Design review of an antibody Fv against a Paenibacillaceae GCN5 N-acetyltransferase

The surface covered by this antibody Fv is a patchwork of helix, strand and loop on a GCN5 N-acetyltransferase from Paenibacillaceae, with acidic, basic and hydrophobic side chains all within reach. The target sequence may represent just one domain of the protein.

Target sequence: MSRYRFYPMTKDRALQISKWQYEYPYSMYNMDSSEDSILELMNGEYYYALDEHDDLIGFICVGESARVLGGYTAGIYTDLRKLDMGLGLKPDLAGNGRGQEFLSQVLSFLNNQFSGREYQLVVAAFNERAIKVYERIGFVKETHFMSKYEEKELEFISMSYIKKNE

Starting Fv: VH: QVQLQESGPELVKPGASVKISCKASGYTFTNYEMSWVKQSNGKSLEWIGIIVSRYEYTNYNQKFKGKATLTVDQASSTAYMQLNSLTSEDSAVYYCVRLNVVENMRLYWGQGTTLTVSS VL: DIVLTQSPSSIYASLGERVTLTCKASQDHSYIINWFQQKPGKSPKTLIYRTDKLADGVPSRFSGGGSGQDYSLTISSLEFEDIGIYYCLQTVSLPFTFGGGTRLEIK

The predicted pose of the binder on its target:
């Protein structure tokens, strides 16, 4: 059982993450090392993740940083019991079967940190790889909507993690 | 420390407009949403609407659509509410209220702005 | 709109008494309820958020709870500085709505 550890973002870790380069078509998620990108990562809503060897493997965000403008117009943020979340896995680990394990441990961390809330994320519709990982863990597709990303409209899907009620 | 500083009291005539400001400090302005609340003398509090500081997206209580317009200036960390076509029923204390979607909607209140509409 | 009905509208109690204020929602739901106190001429002060969480700097004699349609704020031992008006607020269903308030006075 791999044990990942999550910590509030630091400037050093933000600098490392801001330099990550994803392969096409996922390069839309690339950051630059600009002051604005570092300020975003340092805004208080981001956490970095280490594996059991203290290697940086990913990050998560919660709250406003995990939301997108198109989600507001689509009405997906009206249920304030849901915690909005986002995550990213280090590029050389992405696509190598590590996504499900990472997401599982992210959910465990969020459950501990935020008292087991319902969760919501948004994902680009083209990212079938991530959508499959989310579905295997138990996220369900809900709302399909358009939102701007880097000056062009992209299609997004909202997904929610919902326990069955008995 | 979180601080919300509203503009001072306003005395205005019926039919005029007024713009109330709320200067925020002590937190990352674009990580939070700002609500506005009306408190009338001897009456319950009413939620007017909310503005998402990051995207400037607004959601209004239907009762206040057309009456209130919410804006922000991210550079100065300041939220604004404009009230139009003022009547004596608009005389009230108006609060800006910061909302934290991650901290389970814990509220932080401004000091209030008293608006008096009289002829 | 969700109506929050606070009762009683006024409470007259002695120092040291246990006081319970109620807030009833018009529809059964899993609400997030905030409680705040307001003194004359002052801005509101948050006491309880997320129904049962004590805000920073608020004395431990305050507690909140409830579910469904029925929510409460309890002061375990009333103190003089607790005089004021207490409001509940729901933040789950738009528009957000407030209770009408309960005035707390000391005998």
């Amino acid at each position: 059982m791999s044990r990942y550890r999550f910590y509030p973002m630091t400037k050093d870790r933000a600098l490392q993450i801001s330099k990550w380069q994803y392969e096409y078509p996922y390069s839309m998620y690339n950051m630059d090392s600009s002051e604005d990108s570092i300020l975003e990562l340092m805004n208080g809503e981001y956490y970095y993740a280490l594996d059991e060897h203290d290697d940086l493997i990913g990050f998560i965000c919660v709250g406003e940083s995990a939301r997108v403008l198109g989600g507001y117009t689509a009405g997906i943020y009206t249920d304030l019991r849901k915690l909005d979340m986002g995550l990213g896995l280090k590029p050389d680990l992405a696509g190598n079967g590590r996504g499900q394990e990472f997401l599982s441990q992210v959910l465990s961390f969020l459950n501990n940190q935020f008292s087991g809330r319902e969760y919501q994320l948004v994902v680009a519709a083209f990212n079938e790889r991530a959508i499959k990982v989310y579905e295997r863990i138990g996220f369900v597709k809900e709302t399909h909507f358009m939102s701007k990303y880097e000056e062009k409209e992209l299609e997004f899907i909202s997904m929610s993690y919902i326990k069955k009620n008995e | 420390q979180v601080q919300l500083q509203e503009s001072g009291p306003e005395l205005v005539k019926p039919g005029a407009s007024v713009k109330i400001s709320c200067k925020a400090s002590g937190y990352t302005f674009t990580n939070y949403e700002m609500s506005w609340v009306k408190q009338s003398n001897g009456k319950s509090l009413e939620w007017i609407g909310i503005i998402v500081s990051r995207y400037e997206y607004t959601n209004y209580n239907q009762k206040f659509k057309g009456k209130a317009t919410l804006t922000v200036d991210q550079a100065s960390s300041t939220a604004y509410m404009q009230l139009n076509s003022l009547t004596s029923e608009d005389s009230a204390v108006y609060y800006c209220v910061r909302l934290n979607v991650v901290e389970n909607m814990r509220l932080y209140w401004g000091q209030g702005t008293t608006l008096t509409v009289s002829s | 709109d969700i109506v929050l009905t606070q009762s009683p509208s006024s409470i007259y109690a002695s120092l040291g008494e246990r006081v319970t204020l109620t807030c009833k929602a018009s529809q059964d739901h899993s609400y997030i309820i905030n409680w705040f106190q307001q003194k004359p001429g002052k801005s509101p002060k948050t006491l309880i958020y997320r129904t049962d969480k004590l805000a920073d700097g608020v004395p431990s004699r305050f507690s909140g709870g409830g579910s469904g349609q029925d929510y409460s704020l309890t002061i375990s031992s009333l103190e003089f500085e607790d005089i004021g008006i207490y409001y509940c607020l729901q933040t789950v269903s738009l528009p957000f709505t407030f209770g009408g308030g309960t005035r707390l006075e000391i005998k």

All structures and effects here were computed, with a model's assessment of the interface deciding each outcome in place of a laboratory measurement. Numbering runs sequentially along each chain and follows no antibody convention. Binder residues are marked heavy or light, and any other numbered residue belongs to the target.

At the start, the heavy chain's CDR-H1 met Asn43, Glu45, Glu64, Arg67 and Tyr72. CDR-H2 reached Glu40 and lay along the stretch from Ser65 to Thr73, while CDR-H3 touched Val62, Leu83, Phe114 and Arg117, among others. The light chain covered Thr78, Leu80 and Arg81. Each trial was built on and compared with the best design so far, called the template.

Trial 1 combined heavy Tyr57→Met with light Ser30→Leu, and under this pair predicted binding was far worse. Heavy Tyr57, in CDR-H2, had rested against Leu69, Tyr72 and Thr73 and hydrogen bonded to the Tyr72 backbone. Light Ser30, in CDR-L1, had lain against Arg81. The variant could not be placed reliably on the target, so its new contacts were unknown. Methionine lacks the ring and hydroxyl of tyrosine, and leucine adds nonpolar bulk beside a charged residue, but the two effects could not be separated.

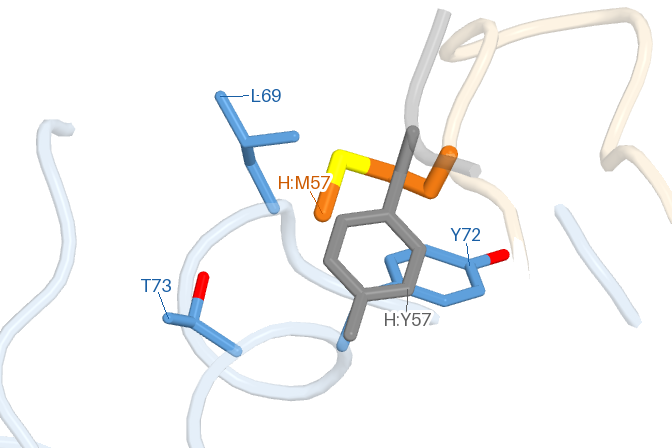
Heavy Tyr57→Met beside Leu69, Tyr72 and Thr73, with the old side chain in gray, the new one in orange and target residues in blue. The close-ups each come from a single predicted structure, whose polar contacts are dashed; a bond that most other predictions lack is treated as absent in the text.

Trial 2 made heavy Asn31→Lys, which was flagged for a possible large loss of affinity. This CDR-H1 asparagine had hydrogen bonded to the backbone of Asn43 and fitted against Asn43 and Glu45 in a target loop. With lysine, no dependable complex emerged. A positive charge near Glu45 might have looked attractive, but the result suggested that a short amide able to meet the backbone mattered more.

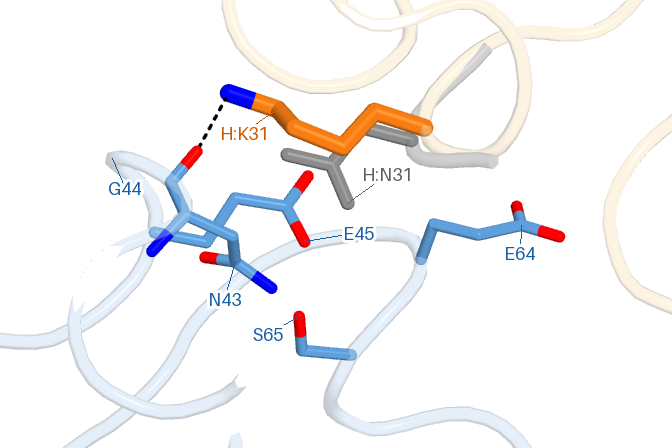
Heavy Asn31→Lys with Asn43, Glu45, Glu64 and Ser65.

Trial 3 paired heavy Tyr55→Asp with heavy Val102→His. In silico, the pair lowered affinity sharply. Heavy Tyr55, in CDR-H2, had covered Val68, Leu69 and Tyr72 while hydrogen bonding to the Arg67 backbone. Heavy Val102, in CDR-H3, had nestled against Val62, Leu83 and Phe114, with a backbone hydrogen bond to Arg117. The model found no convincing arrangement for the variant. Both substitutions put polar groups against hydrophobic surfaces, and either could have been responsible.

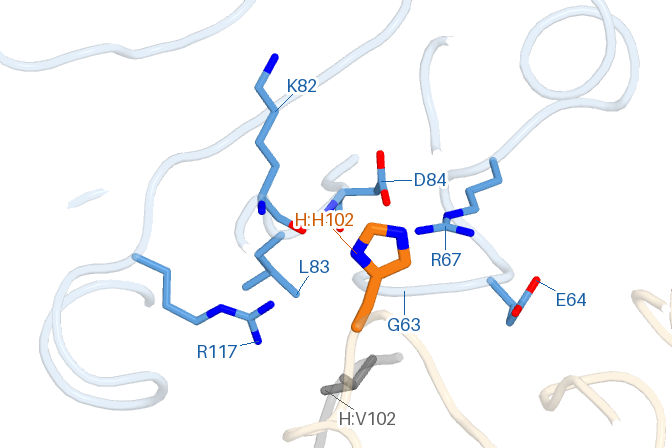
Heavy Val102→His, with the variant overlaid on the earlier design's pose, near Glu64, Arg67, Leu83, Asp84 and Arg117.

Trial 4 tried heavy Tyr55→Ile, under which modelled binding was much weaker. The tyrosine's contacts from Arg67 to Tyr72 gave way to an uncertain docking. Isoleucine is hydrophobic, but it branches close to the backbone and offers neither a flat face nor a hydrogen-bonding group. Hydrophobicity alone was apparently not enough here.

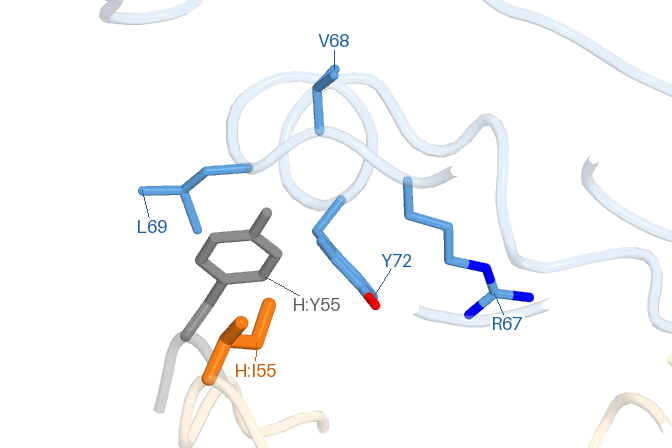
Heavy Tyr55→Ile with Arg67, Val68, Leu69 and Tyr72.

Trial 5, heavy Tyr57→Ile, drew a flag for a possible loss of affinity. The isoleucine still touched Leu69 and Tyr72, but the contact with Thr73 and the hydrogen bond to the Tyr72 backbone were gone. Heavy Glu33 also lost its hydrogen bond to Tyr72. An aliphatic side chain could evidently do part of the job on this helix, while the longer tyrosine probably added reach and a polar anchor.

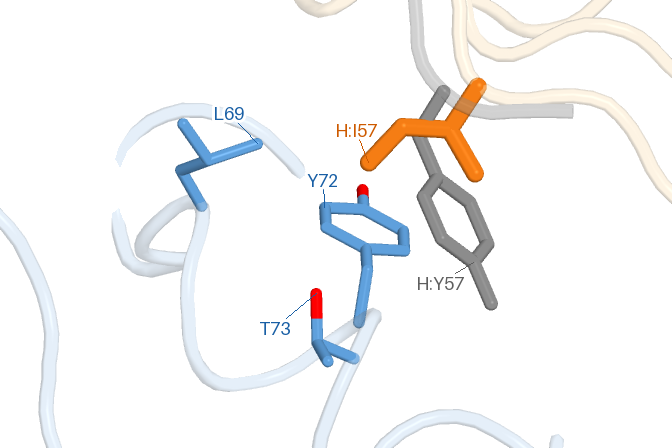
Heavy Tyr57→Ile against Leu69, Tyr72 and Thr73.

Trial 6 made light Ser30→Asp, which in silico raised affinity. Where the serine had lain against Arg81, the aspartate only grazed it and formed no salt bridge, so direct contacts did not explain the gain. A negative charge near the basic Arg81 loop may have helped at longer range. This design became the template.

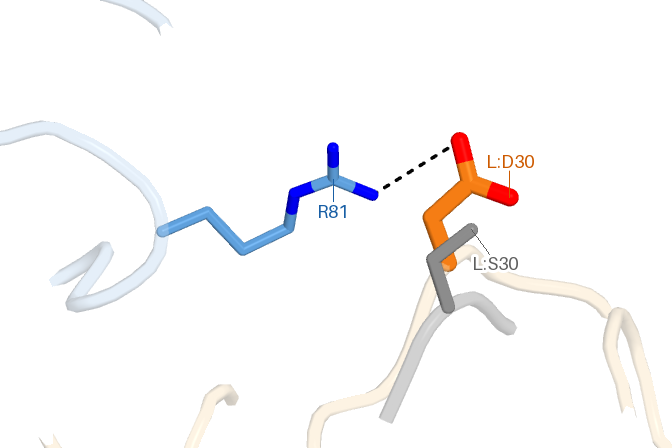
Light Ser30→Asp beside Arg81.

Trial 7 combined heavy Asn31→Asp with light Asp30→Asn, and with both in place binding was predicted to be far worse. The template's contacts from these positions, to Asn43 and Glu45 on one side and faintly to Arg81 on the other, could not be followed into a trustworthy complex. Aspartate at heavy position 31 keeps the size of asparagine but loses its side-chain hydrogen-bond donor and brings a negative charge toward Glu45. The light substitution removed the charge just introduced near Arg81. Both could have contributed.

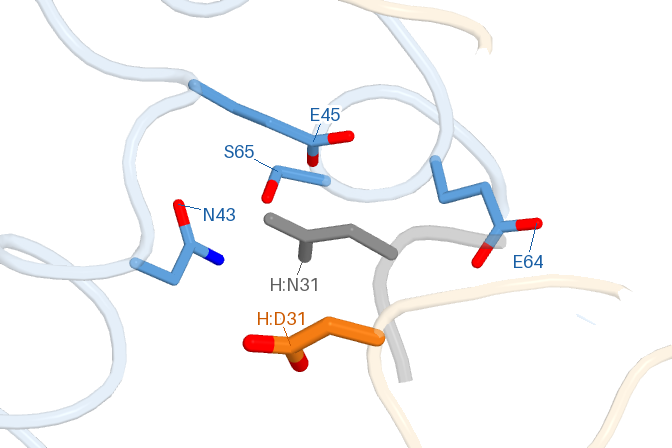
Heavy Asn31→Asp with Asn43, Glu45, Glu64 and Ser65.

Trial 8, heavy Met105→Leu, was flagged as probably making little difference to affinity. The CDR-H3 methionine had leaned on Leu80, whereas the leucine made no consistent contact with the target. Elsewhere, heavy Arg54 gained a salt bridge to Glu45. Either the Leu80 contact was worth little or the new bridge offset its loss. The template kept methionine.

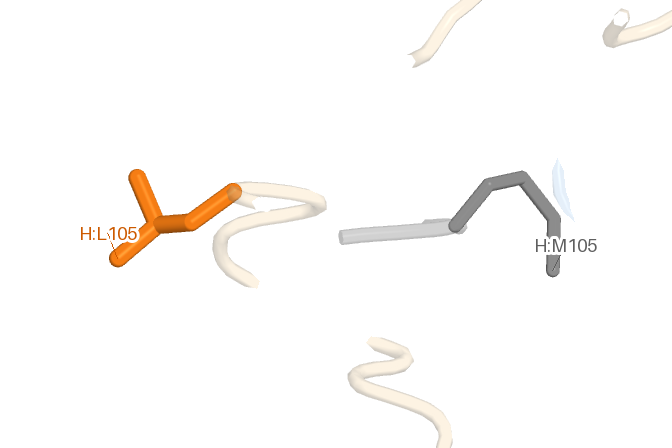
Heavy Met105→Leu, with the old binder overlaid on the new pose and no target residue near enough to draw.

Trial 9 introduced heavy Tyr55→Arg, and computed affinity fell steeply. No well-defined complex replaced the one in which tyrosine covered Val68, Leu69 and Tyr72. Arginine has length and hydrogen-bond donors, but its flexible, charged side chain was presumably a poor match for a nonpolar patch next to Arg67.

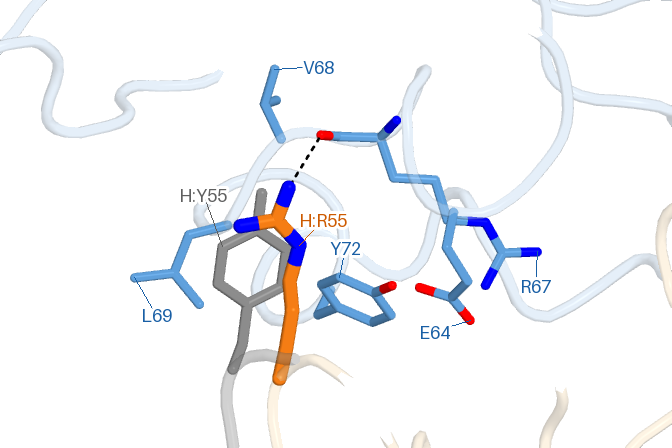
Heavy Tyr55→Arg with Glu64, Arg67, Val68, Leu69 and Tyr72.

Trial 10 joined heavy Asn31→Asp to heavy Tyr55→Met. Under these substitutions, expected binding was much poorer, and the model could not settle on a placement. Each removed a side chain from a position that had hydrogen bonded to target backbone, at Asn43 and Arg67 respectively. Methionine might have preserved some hydrophobic contact with Val68 and Leu69, but neither substitution was tested alone, so the loss could not be apportioned.

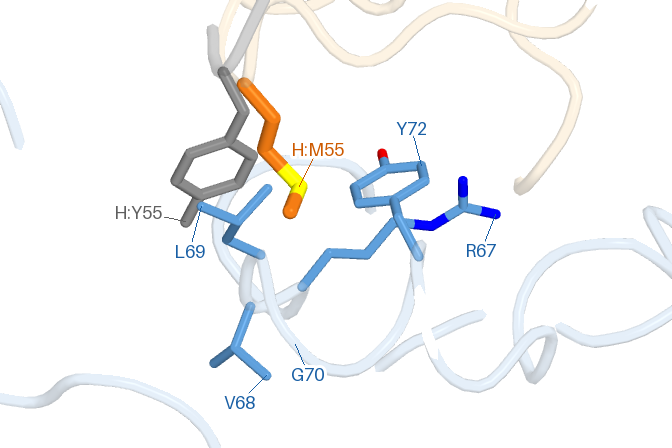
Heavy Tyr55→Met, with the variant overlaid on the earlier design's pose, near Arg67, Val68, Leu69 and Tyr72.

Trial 11, heavy Arg54→Gln, raised a flag for a possible major drop in affinity. This CDR-H2 arginine had formed a salt bridge with Glu40, lain against Glu64 and hydrogen bonded to Ser65. The glutamine variant had no credible binding geometry. Glutamine can still hydrogen bond, but it is shorter and neutral, which suggested that this acidic corner called for a long, positively charged side chain.

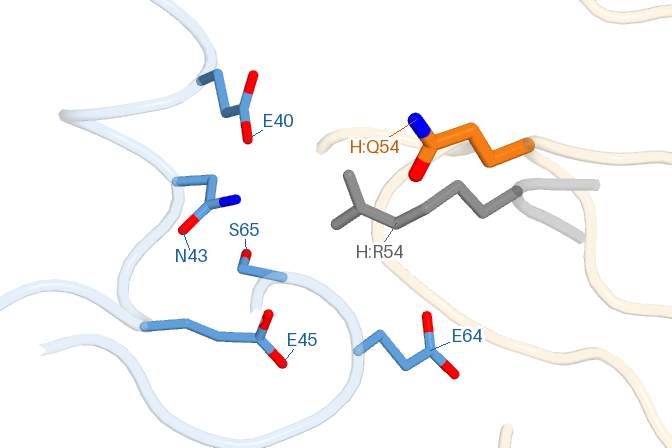
Heavy Arg54→Gln among Glu40, Asn43, Glu45, Glu64 and Ser65.

Trial 12 made heavy Glu56→Gly and light His29→Asp, which together improved affinity in silico. Neither original residue had held a lasting contact with the target, nor did the glycine in CDR-H2, but light Asp29 in CDR-L1 formed a salt bridge with Arg81. The wider interface shifted too. Heavy Thr28 gained a hydrogen bond to the Asn43 backbone, heavy Arg54 a salt bridge to Glu45, and heavy Asn104 a hydrogen bond to Arg117, while heavy Val101 left Gly63 and Glu64. The bridge to Arg81 was the most direct explanation, although glycine could have helped by removing a charge or relaxing its loop. Both substitutions entered the template.

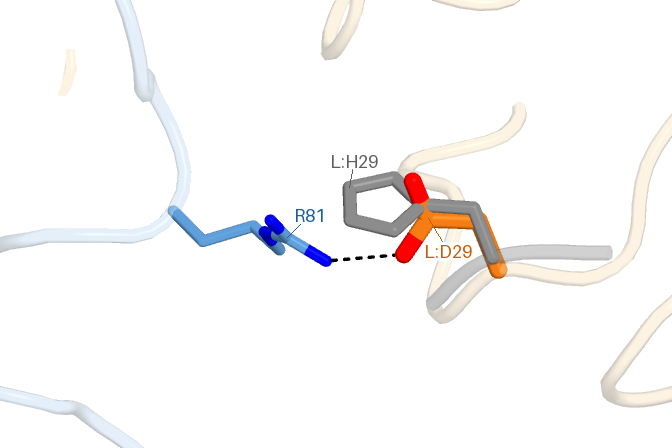
Light His29→Asp beside Arg81.

Trial 13 combined heavy Val102→Gly with light Ile32→Thr, under which predicted binding was far weaker. The glycine made a backbone hydrogen bond to Arg117 but had no side chain to offer Val62, Leu83 and Phe114. In CDR-L1, threonine only brushed Arg81, where isoleucine had pressed against it. Heavy Val101 picked up contact with Arg67 and heavy Glu103 with Phe114, but the hydrogen bonds from heavy Thr28 and heavy Asn104 disappeared. Both substitutions removed nonpolar contact, and their shares of the loss remained unknown.

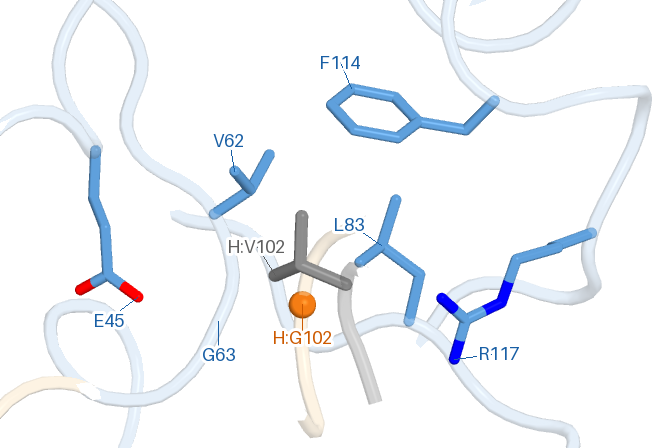
Heavy Val102→Gly with Val62, Leu83, Phe114 and Arg117.

Trial 14 was heavy Val102→Thr, flagged for a possible large reduction in affinity. Threonine stayed against Val62 and Leu83 but no longer reached Phe114. The two side chains are nearly the same shape, with a hydroxyl replacing a methyl, so the likely cost was placing a polar group in a hydrophobic pocket and leaving it less well filled.

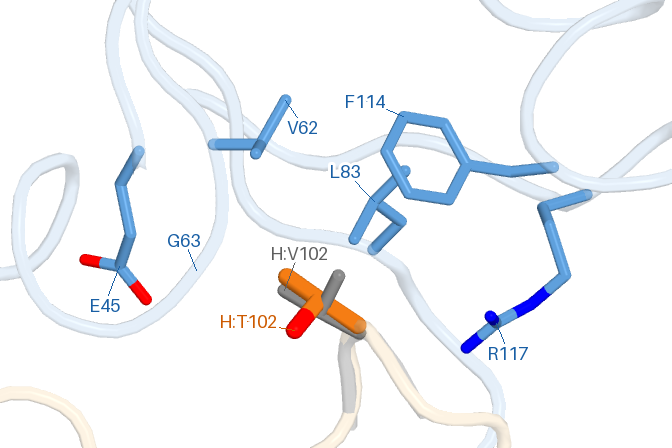
Heavy Val102→Thr with Val62, Leu83, Phe114 and Arg117.

Trial 15 paired heavy Tyr57→Asp with heavy Val102→Tyr, and computed affinity dropped greatly. In the template, heavy Tyr57 had lain on Tyr72 and Thr73 with its bond to the Tyr72 backbone, and heavy Val102 had occupied its pocket. The variant's position on the target was unresolved. Aspartate gave up the aromatic surface at one site and tyrosine may have overfilled the other, but the pair did not show which mattered more.

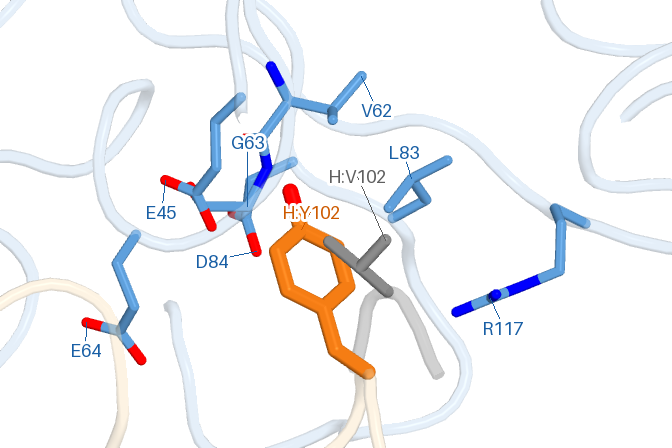
Heavy Val102→Tyr, with the variant overlaid on the earlier design's pose, near Val62, Glu64, Leu83 and Arg117.

Trial 16 tried heavy Tyr55→Asn, under which modelled binding was worse. Asparagine kept contact with Leu69 but lost Val68, Tyr72 and the hydrogen bond to the Arg67 backbone. Heavy Glu33 again lost its bond to Tyr72. The decline was milder than with isoleucine or arginine, though on a different template, and the contacts did not say why. All three results were consistent with a site that favors the ring and hydroxyl together.

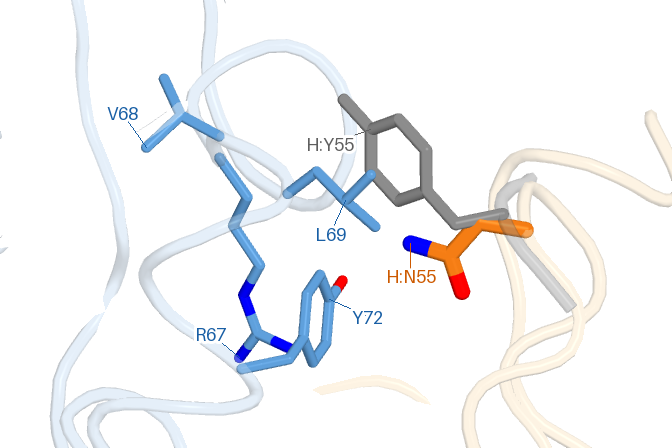
Heavy Tyr55→Asn with Arg67, Val68, Leu69 and Tyr72.

Trial 17, heavy Glu33→Leu, was flagged for a possible gain in affinity. The CDR-H1 glutamate had formed a salt bridge with Arg67 and a hydrogen bond to Tyr72, but it had also pressed against the like-charged Glu64. Leucine gave up both polar interactions and only skimmed Glu64 and Tyr72. Relief from repulsion, and from the cost of partly burying a carboxylate, plausibly outweighed the lost bonds. The substitution was kept.

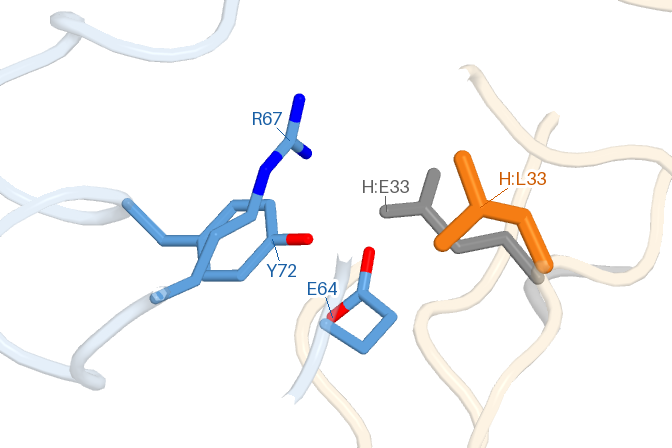
Heavy Glu33→Leu with Glu64, Arg67 and Tyr72.

The design from trial 17 was the best overall, carrying heavy Glu33→Leu, heavy Glu56→Gly, light His29→Asp and light Ser30→Asp. Its interface was modelled with confidence, and its predicted binding was far better than that of the starting Fv.

Final Fv: VH: QVQLQESGPELVKPGASVKISCKASGYTFTNYLMSWVKQSNGKSLEWIGIIVSRYGYTNYNQKFKGKATLTVDQASSTAYMQLNSLTSEDSAVYYCVRLNVVENMRLYWGQGTTLTVSS VL: DIVLTQSPSSIYASLGERVTLTCKASQDDDYIINWFQQKPGKSPKTLIYRTDKLADGVPSRFSGGGSGQDYSLTISSLEFEDIGIYYCLQTVSLPFTFGGGTRLEIK

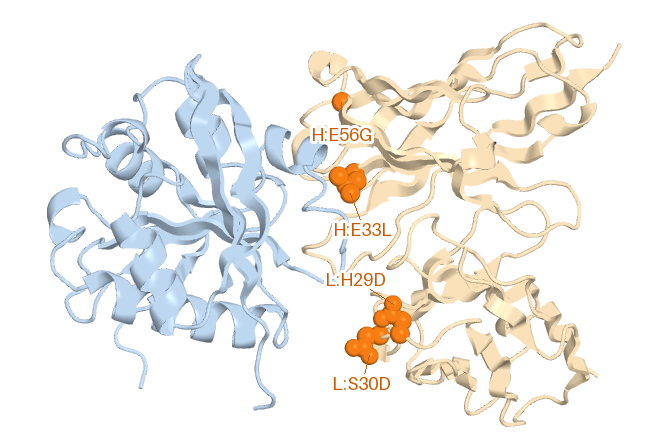
The final complex, with the target in pale blue, the binder in pale orange and side chains that differ from the start as orange spheres.

For this target, the predictions favored keeping a core of heavy-chain contacts. They preferred tyrosine at heavy positions 55 and 57, covering the surface from Val68 to Thr73 and bonding to the backbone of Arg67 and Tyr72. They preferred a compact, fully nonpolar valine at heavy 102 against Val62, Leu83 and Phe114, an arginine at heavy 54 facing Glu40 and Glu45, and a neutral asparagine at heavy 31 against the Asn43 backbone. Heavy 105 tolerated leucine in place of methionine.

The predicted gains came from substitutions that changed charge around that core. Aspartates at light 29 and 30 were favored near Arg81, the former only in company with glycine at heavy 56, and leucine was favored over glutamate at heavy 33 beside Glu64. The predictions argued against replacing either tyrosine with a non-aromatic residue, adding polarity at heavy 102, neutralizing heavy 54, putting a charge at heavy 31, or keeping an acid at heavy 33 next to Glu64 for the sake of its salt bridge.